# Reading a nanobody interface, one round of swaps at a time

The target is a plasmid stabilization protein from Alphaproteobacteria: MTLVTWTETAIDDLQAHAAYIAQFNPYAASRIVRHLFTAGNSLATFPKSGKARSDGTRELAVVHPYILVYDIVEDEVRILRVWHGAQDRG

The starting binder is a nanobody (VHH) of 118 residues: QWQLVESGGGLVQAGGSLRLSCTASGFIFRIIDTGWYRQTAGNEREWVAFIFSNGVTYYADSVKGRFTISRDNAKNTVYLQMNSLKPEDTAVYYCAALVVSRQLSEHWGQGTPVTVSS

Co-folded model of the target and the binder:
Amino acid sequence: MTLVTWTETAIDDLQAHAAYIAQFNPYAASRIVRHLFTAGNSLATFPKSGKARSDGTRELAVVHPYILVYDIVEDEVRILRVWHGAQDRG
Amino acid sequence: QWQLVESGGGLVQAGGSLRLSCTASGFIFRIIDTGWYRQTAGNEREWVAFIFSNGVTYYADSVKGRFTISRDNAKNTVYLQMNSLKPEDTAVYYCAALVVSRQLSEHWGQGTPVTVSS
Repeated sequence: MTLVTWTETAIDDLQAHAAYIAQFNPYAASRIVRHLFTAGNSLATFPKSGKARSDGTRELAVVHPYILVYDIVEDEVRILRVWHGAQDRG
Repeated sequence: QWQLVESGGGLVQAGGSLRLSCTASGFIFRIIDTGWYRQTAGNEREWVAFIFSNGVTYYADSVKGRFTISRDNAKNTVYLQMNSLKPEDTAVYYCAALVVSRQLSEHWGQGTPVTVSS
């Protein structure tokens, strides 16, 4: 069984996005946070769902414009970042 | 073992108030958010109110202006103050938290029933 872990950086990303969205649309912030969480954990079942990147990571588009960046190491999926697709990817 | 425990439910007449409490017992590293949900028989669970770790709050349209979510970090407790209650607010109320301990996970309380009589 593939284990899904969220790095501290990914959790910080998630919280920062949630806090930002909540200033403008608190209802949307709650739904997006839960959607990202559910999608990340679904990678336990479908770890290769995301598009492969050239640096060995993968990215999963969950709910526009948010993207999960993760890798697969042995039997573990590691969620590394939660990106806003129009901002910073690197 | 880590748990969420709800309290404060009961029977109240329309126009009345109740305060629900959701207390985290045990060791936790980090709470991302805490929310209240409610469910009536035969229906899907409805999201009610939400508080982020930074204190920002959110409410469903059906409860705005009547319900207030707040947090007491010293007691590891989140409250839902429910004012101007209507019969439509009758439900089992659940708290849920998205937390980091070893992994990111969502935890639910067992629910506390609220009945608003007309």

The site is mostly helical, and numbering is sequential along each chain rather than by an antibody scheme. At the start, the binder's CDR1 loop meets target Ile11, Asp12, Gln15 and Arg34. CDR2 lies along the target from Gln15 to Ser30, while CDR3 reaches the target's nonpolar Trp6, Ile11 and Phe37 and its charged Arg34.

Nothing here is measured: all structures and outcomes are computed predictions.

## Round 1: D33R/Y58F

Binder Asp33 in CDR1 forms a salt bridge with target Arg34, and binder Tyr58 in CDR2 rests on target Pro26, Tyr27 and Ser30. What does D33R/Y58F do to binding?

Prediction: Nothing notable, so the starting design stays. The pose shifts: Arg33 hydrogen-bonds to target Ser30 but sits near the like charge of Arg34, and binder Phe58 touches only target Pro26. Gains and losses may cancel.

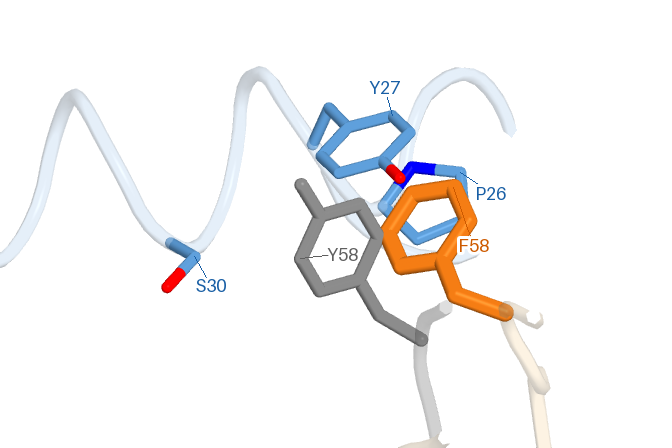
Y58F, with the old side chain in gray, the new one in orange, and target Pro26, Tyr27 and Ser30 in blue. Throughout, dashed lines are the polar contacts of just the one model drawn; some don't hold up in repeat predictions, and the text doesn't count them.

## Round 2: F52R/Y58W

In CDR2, binder Phe52 covers target Ala18, Ala22 and Ala29, while binder Tyr58 sits by target Pro26. Does F52R/Y58W tend to improve or spoil binding?

Prediction: It tends to spoil it. No reliable pose emerges. A charged arginine probably suits the alanine patch poorly, though the bulkier tryptophan may also contribute.

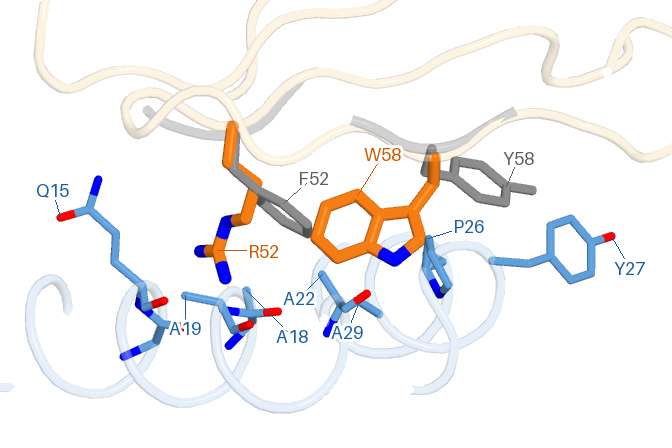
F52R/Y58W laid onto the earlier pose, near target Ala18, Ala22, Pro26 and Ala29.

## Round 3: Y58R

Binder Tyr58, against target Pro26, Tyr27 and Ser30, now changes alone. What does Y58R do to the binder's affinity?

Prediction: It lowers it, and the binder's placement becomes uncertain. A flat ring likely fits the target's proline and tyrosine better than a flexible, charged chain does.

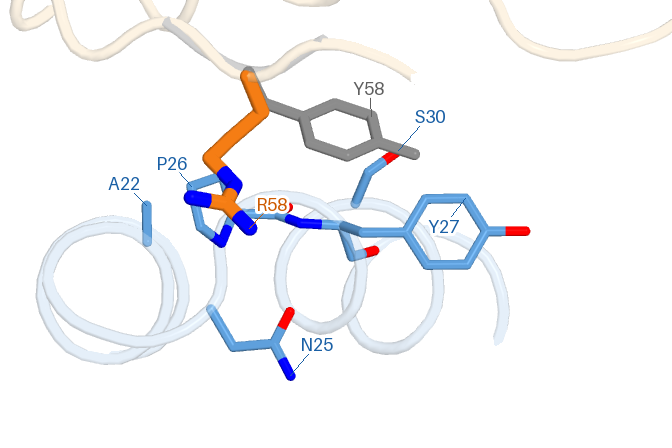
Y58R laid onto the earlier pose, near target Pro26, Tyr27 and Ser30.

## Round 4: D33E/F52W/V100L/L104F

Binder Asp33 pairs with target Arg34, and binder Phe52 covers the alanine patch. In CDR3, Val100 touches target Ile11, and binder Leu104 touches target Trp6 and Phe37. Does D33E/F52W/V100L/L104F impair binding?

Prediction: No, it improves binding greatly, and this becomes the best design so far.

In a shifted pose, Glu33 keeps the salt bridge and hydrogen-bonds to target Ser30. Binder Trp52 covers target Ala18, Ala19 and Ala29, and binder Leu100 spans target Trp6, Ile11 and Phe37. Binder Phe104 lies against target Arg34 and Phe37, with a backbone hydrogen bond to Asn41. The larger side chains probably fill the surface better, outweighing binder Arg30's lost links to target Asp12 and Gln15, but no single swap can take the credit.

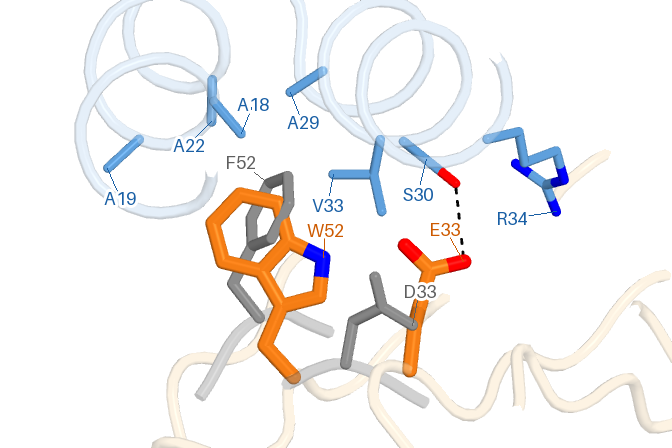
F52W and D33E with target Ala18, Ala19, Ala29, Ser30 and Arg34.

## Round 5: E33N/L100V/Q103S/E106Y

Binder Glu33 and Glu106 both pair with target Arg34. Binder Leu100 fills the nonpolar patch around target Ile11, and binder Gln103 touches target Asn41. Should we expect E33N/L100V/Q103S/E106Y to boost binding?

Prediction: No, expect a steep decline. There is no dependable pose to inspect, but removing both acids near the arginine while shortening the leucine plausibly costs both attraction and packing.

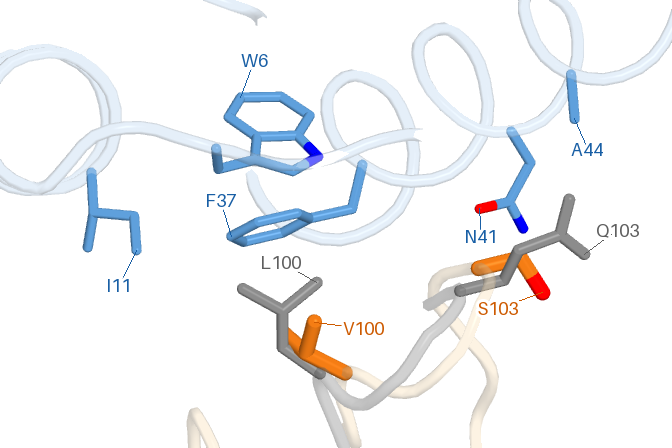
L100V and Q103S laid onto the earlier pose, near target Trp6, Ile11, Phe37 and Asn41.

## Round 6: R102N

Binder Arg102 in CDR3 leans on target Leu3. What does R102N do to binding?

Prediction: It weakens binding. Asn102 still touches target Leu3, so the contacts do not explain the loss.

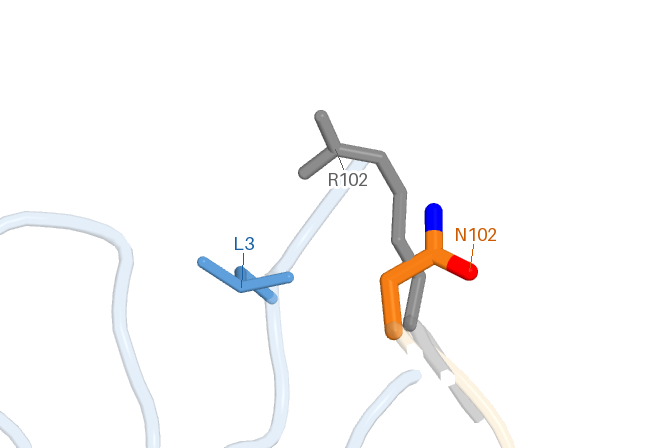
R102N beside target Leu3.

## Round 7: E33V/S53N/Y58N/L100V

Binder Glu33 bonds to target Ser30 and Arg34, and binder Ser53 in CDR2 to target Gln15. Binder Tyr58 now rests on target Ala22 and Pro26, and binder Leu100 on the nonpolar patch. Is E33V/S53N/Y58N/L100V likely to improve or spoil binding?

Prediction: It is likely to spoil it badly. The binder has no well-defined position. Polar bonds and packing may suffer together, and the individual effects cannot be separated.

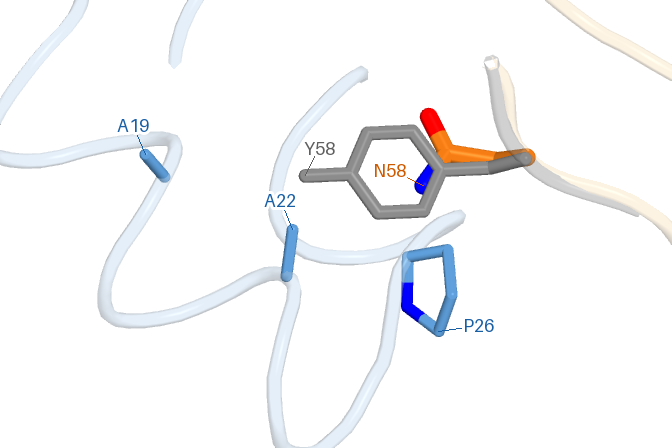
Y58N laid onto the earlier pose, near target Ala19, Ala22 and Pro26.

## Round 8: F50I/Y58L/R102M/E106W

Binder Phe50 and Tyr58, both in CDR2, meet target Pro26. Binder Arg102 touches target Leu3, and binder Glu106 pairs with target Arg34. What does F50I/Y58L/R102M/E106W do to affinity?

Prediction: It lowers it sharply, leaving no trustworthy pose. Losing the rings around the proline and an acid beside the arginine is a plausible cause.

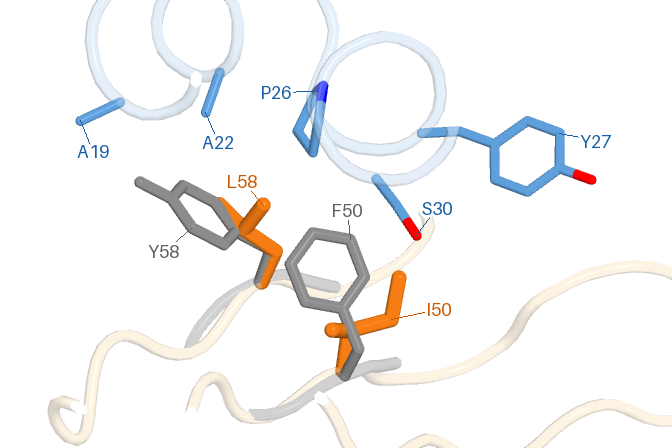
Y58L and F50I laid onto the earlier pose, near target Ala22, Pro26, Tyr27 and Ser30.

## Round 9: I28T/R102G

Binder Ile28 in CDR1 has no lasting contact with the target, while binder Arg102 touches target Leu3. Does I28T/R102G impair binding?

Prediction: No, it improves binding, and both swaps are carried forward. Thr28 also stays off the interface, and Gly102 only grazes target Val4. The contacts offer no explanation, though glycine may let CDR3 turn more easily.

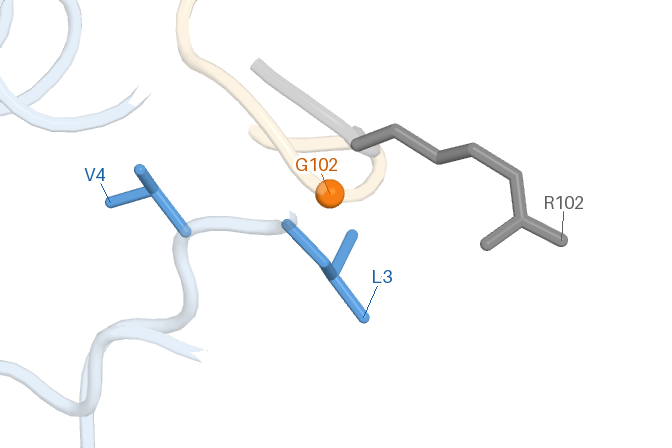
R102G with target Leu3 and Val4.

## Round 10: Q103G/F104N

Binder Gln103 touches target Asn41 and hydrogen-bonds to its backbone. Binder Phe104 lies on target Arg34 and Phe37 and has a backbone hydrogen bond to Asn41. Should we expect Q103G/F104N to boost binding?

Prediction: No, expect a large decline. Gly103 merely brushes target Asn41, binder Asn104 holds no stable contact, and binder Arg30 leaves target Ile11. This stretch of CDR3 seems to lose its grip.

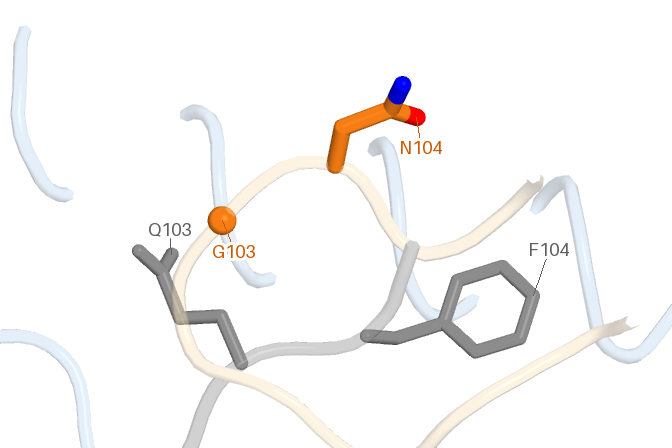
F104N and Q103G, with the old binder laid onto the new pose and no target residue near enough to draw.

## Round 11: F104A

Binder Phe104, on target Arg34 and Phe37, now changes alone. What does F104A do to binding?

Prediction: It weakens binding greatly. Ala104 keeps the backbone hydrogen bond and still touches target Phe37, but no longer Arg34. The binder's framework Tyr37 also loses its hydrogen bond to that arginine. Since the backbone bond survives, the ring's broad surface is probably what matters.

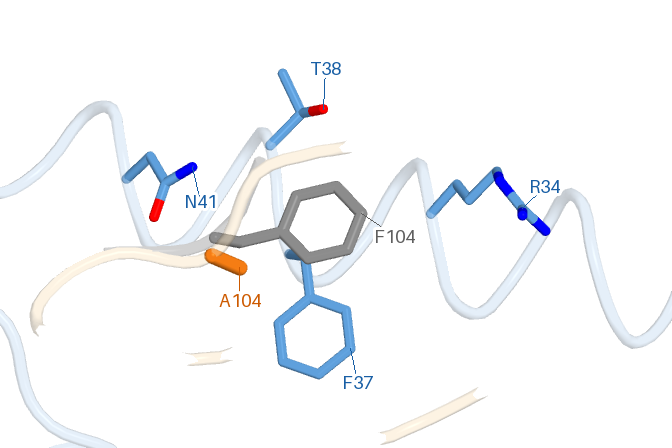
F104A with target Arg34, Phe37, Thr38 and Asn41.

## Round 12: Q103L

Binder Gln103 lies against target Asn41 and bonds to its backbone. Does Q103L tend to improve or spoil binding?

Prediction: It tends to improve it, and the swap joins the best design so far. Leu103 gives up the hydrogen bond but stays against target Asn41 and reaches Val4. Burying nonpolar surface is apparently worth more here than a bond for which water competes.

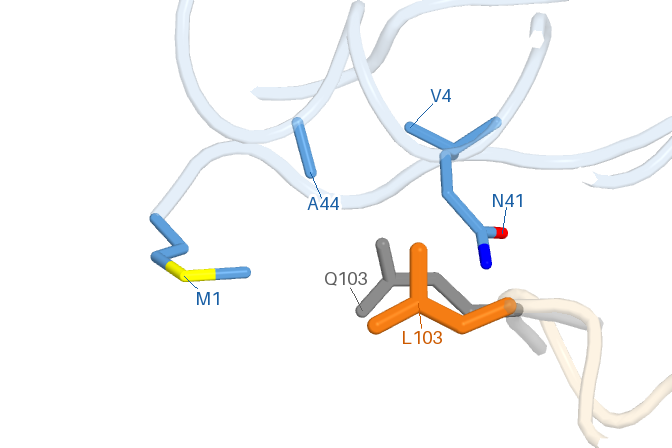
Q103L with target Met1, Val4, Asn41 and Ala44.

## Round 13: S101L

Binder Ser101 in CDR3 makes no consistent contact with the target. What does S101L do to affinity?

Prediction: Nothing meaningful, and serine stays. Leu101 finds no partner either, which suggests that extra nonpolar surface does little unless it reaches the target.

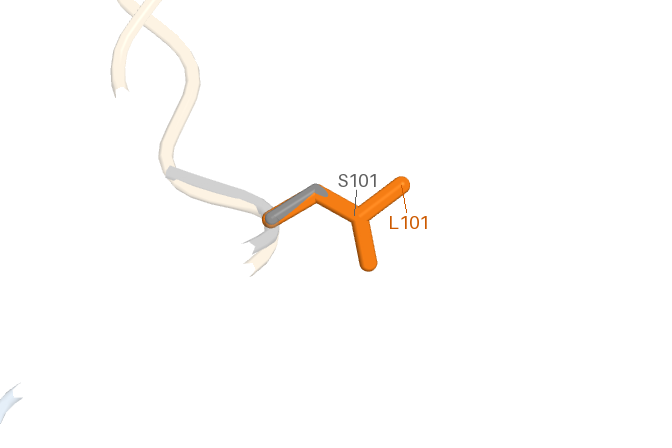
S101L, with no target residue near enough to draw.

## Round 14: G102R/L103M

Binder Gly102 grazes target Val4 and Trp6, and binder Leu103 sits against target Val4 and Asn41. Does G102R/L103M impair binding?

Prediction: Yes, severely. Arg102 touches target Leu3, while binder Met103 keeps target Asn41 but misses Val4. Farther away, binder Phe50 leaves target Pro26, and binder Trp52 trades target Ala19 and Ala29 for Gln15 and Val33. The CDR3 change may disturb how the whole binder sits.

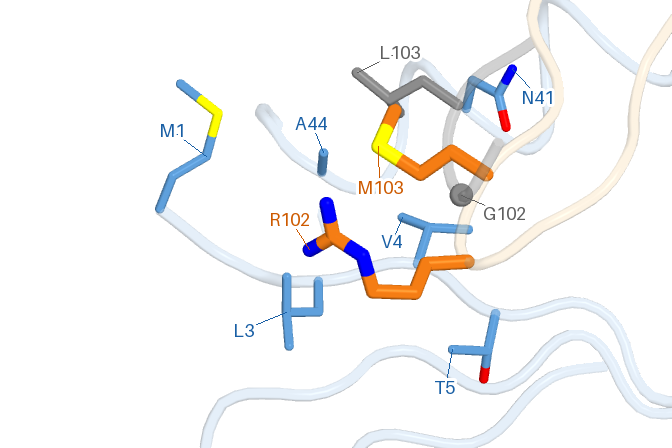
L103M and G102R with target Leu3, Val4, Asn41 and Ala44.

## Round 15: F29G/I32H

In CDR1, binder Phe29 has no regular target contact, and binder Ile32 touches target Phe37. Should we expect F29G/I32H to boost binding?

Prediction: Yes, a boost is likely, and both swaps are kept. His32 stays on target Phe37 and adds a hydrogen bond to Gln15, while binder Gly29 remains off the interface. A ring with polar nitrogens may suit this mixed surface, though the glycine could also help by reshaping the loop.

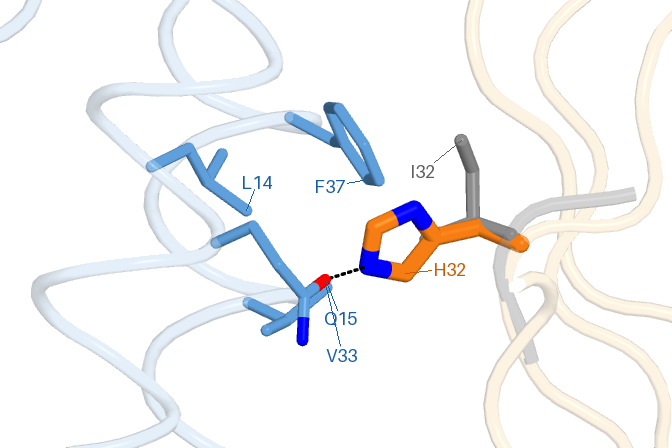
I32H with target Leu14, Gln15, Val33 and Phe37.

## Round 16: G102R/L103Q

Binder Gly102 still brushes target Val4 and Trp6, and binder Leu103 meets target Val4 and Asn41. What does restoring the starting residues with G102R/L103Q do to binding?

Prediction: It weakens binding. Arg102 touches target Leu3, and binder Gln103 reaches only target Asn41. Lost packing on target Val4 is a likely cause, even though binder Glu33 regains a salt bridge to target Arg34 that the best design so far lacks.

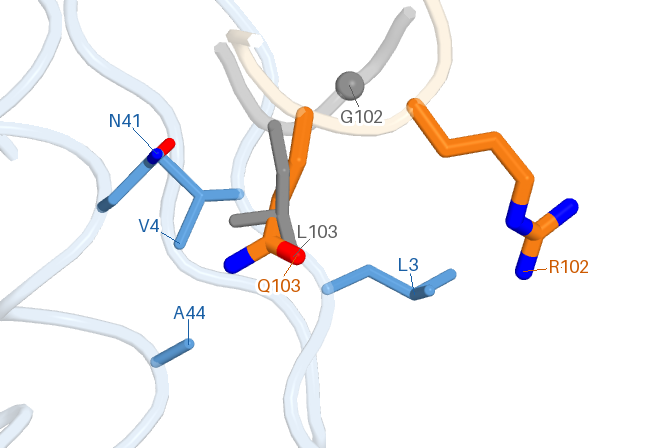
L103Q and G102R with target Leu3, Val4, Asn41 and Ala44.

## Round 17: E33A

Binder Glu33 hydrogen-bonds to target Ser30. Would E33A tend to improve or spoil binding?

Prediction: It would spoil it badly, and no reliable pose remains. Alanine can neither bond to the serine nor complement nearby target Arg34. The hydrogen bond may matter more than the charge, since arginine also makes it and is tolerated in round 1, albeit in a different design.

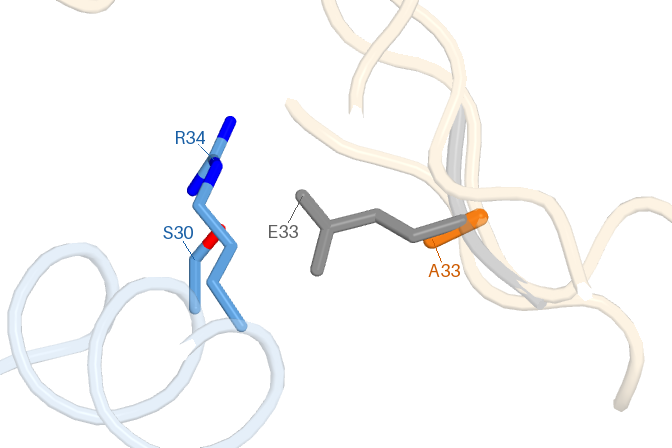
E33A laid onto the earlier pose, near target Ser30 and Arg34.

## Round 18: F50L/Y58N/L100I/E106T

Binder Phe50 and Tyr58 rest on target Pro26, binder Leu100 spans target Trp6, Ile11 and Phe37, and binder Glu106 pairs with target Arg34. What does F50L/Y58N/L100I/E106T do to affinity?

Prediction: It lowers it greatly, and the pose is uncertain. The missing rings and charge could be responsible, so the effect of isoleucine's different branching remains unknown.

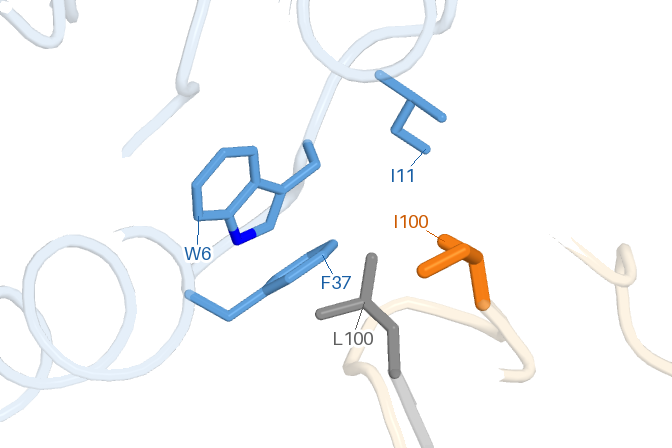
L100I with target Trp6, Ile11 and Phe37.

## The final design: I28T/F29G/I32H/D33E/F52W/V100L/R102G/Q103L/L104F

The best design overall comes from round 15 and includes the swaps of rounds 4, 9 and 12. It is predicted to bind far better than the start, with a confidently modelled interface.

Its sequence is: QWQLVESGGGLVQAGGSLRLSCTASGFTGRIHETGWYRQTAGNEREWVAFIWSNGVTYYADSVKGRFTISRDNAKNTVYLQMNSLKPEDTAVYYCAALVLSGLFSEHWGQGTPVTVSS

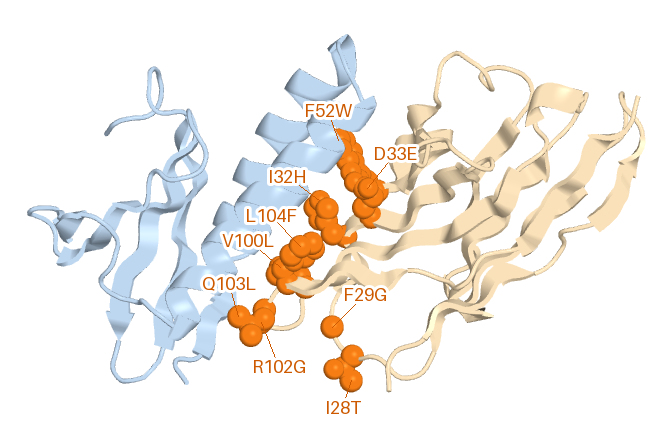
The final complex, with the target in pale blue, the binder in pale orange and side chains that differ from the start as orange spheres.

## What this target wants from a binder

In CDR3, the predictions favor sizable nonpolar side chains that reach the target. Single swaps support a ring at binder position 104, over target Arg34 and Phe37, and leucine at binder 103, against target Val4 and Asn41. Grouped swaps also favor leucine at binder 100, across target Trp6, Ile11 and Phe37, and glycine at binder 102.

In CDR2, they favor aromatic rings: binder Trp52 over the target's alanine patch, and binder Phe50 and Tyr58 around target Pro26. Of these positions, only 58 is tested alone.

Among polar contacts, they favor binder Glu33 reaching target Ser30. With less direct support, they also favor binder Glu106 paired with target Arg34 and binder His32 bonded to target Gln15.

The predictions argue against alanine at binder positions 33 or 104, arginine at 58, asparagine at 102, and removing several rings or acids at once. Leucine at 101, which does not reach the target, brings no predicted gain.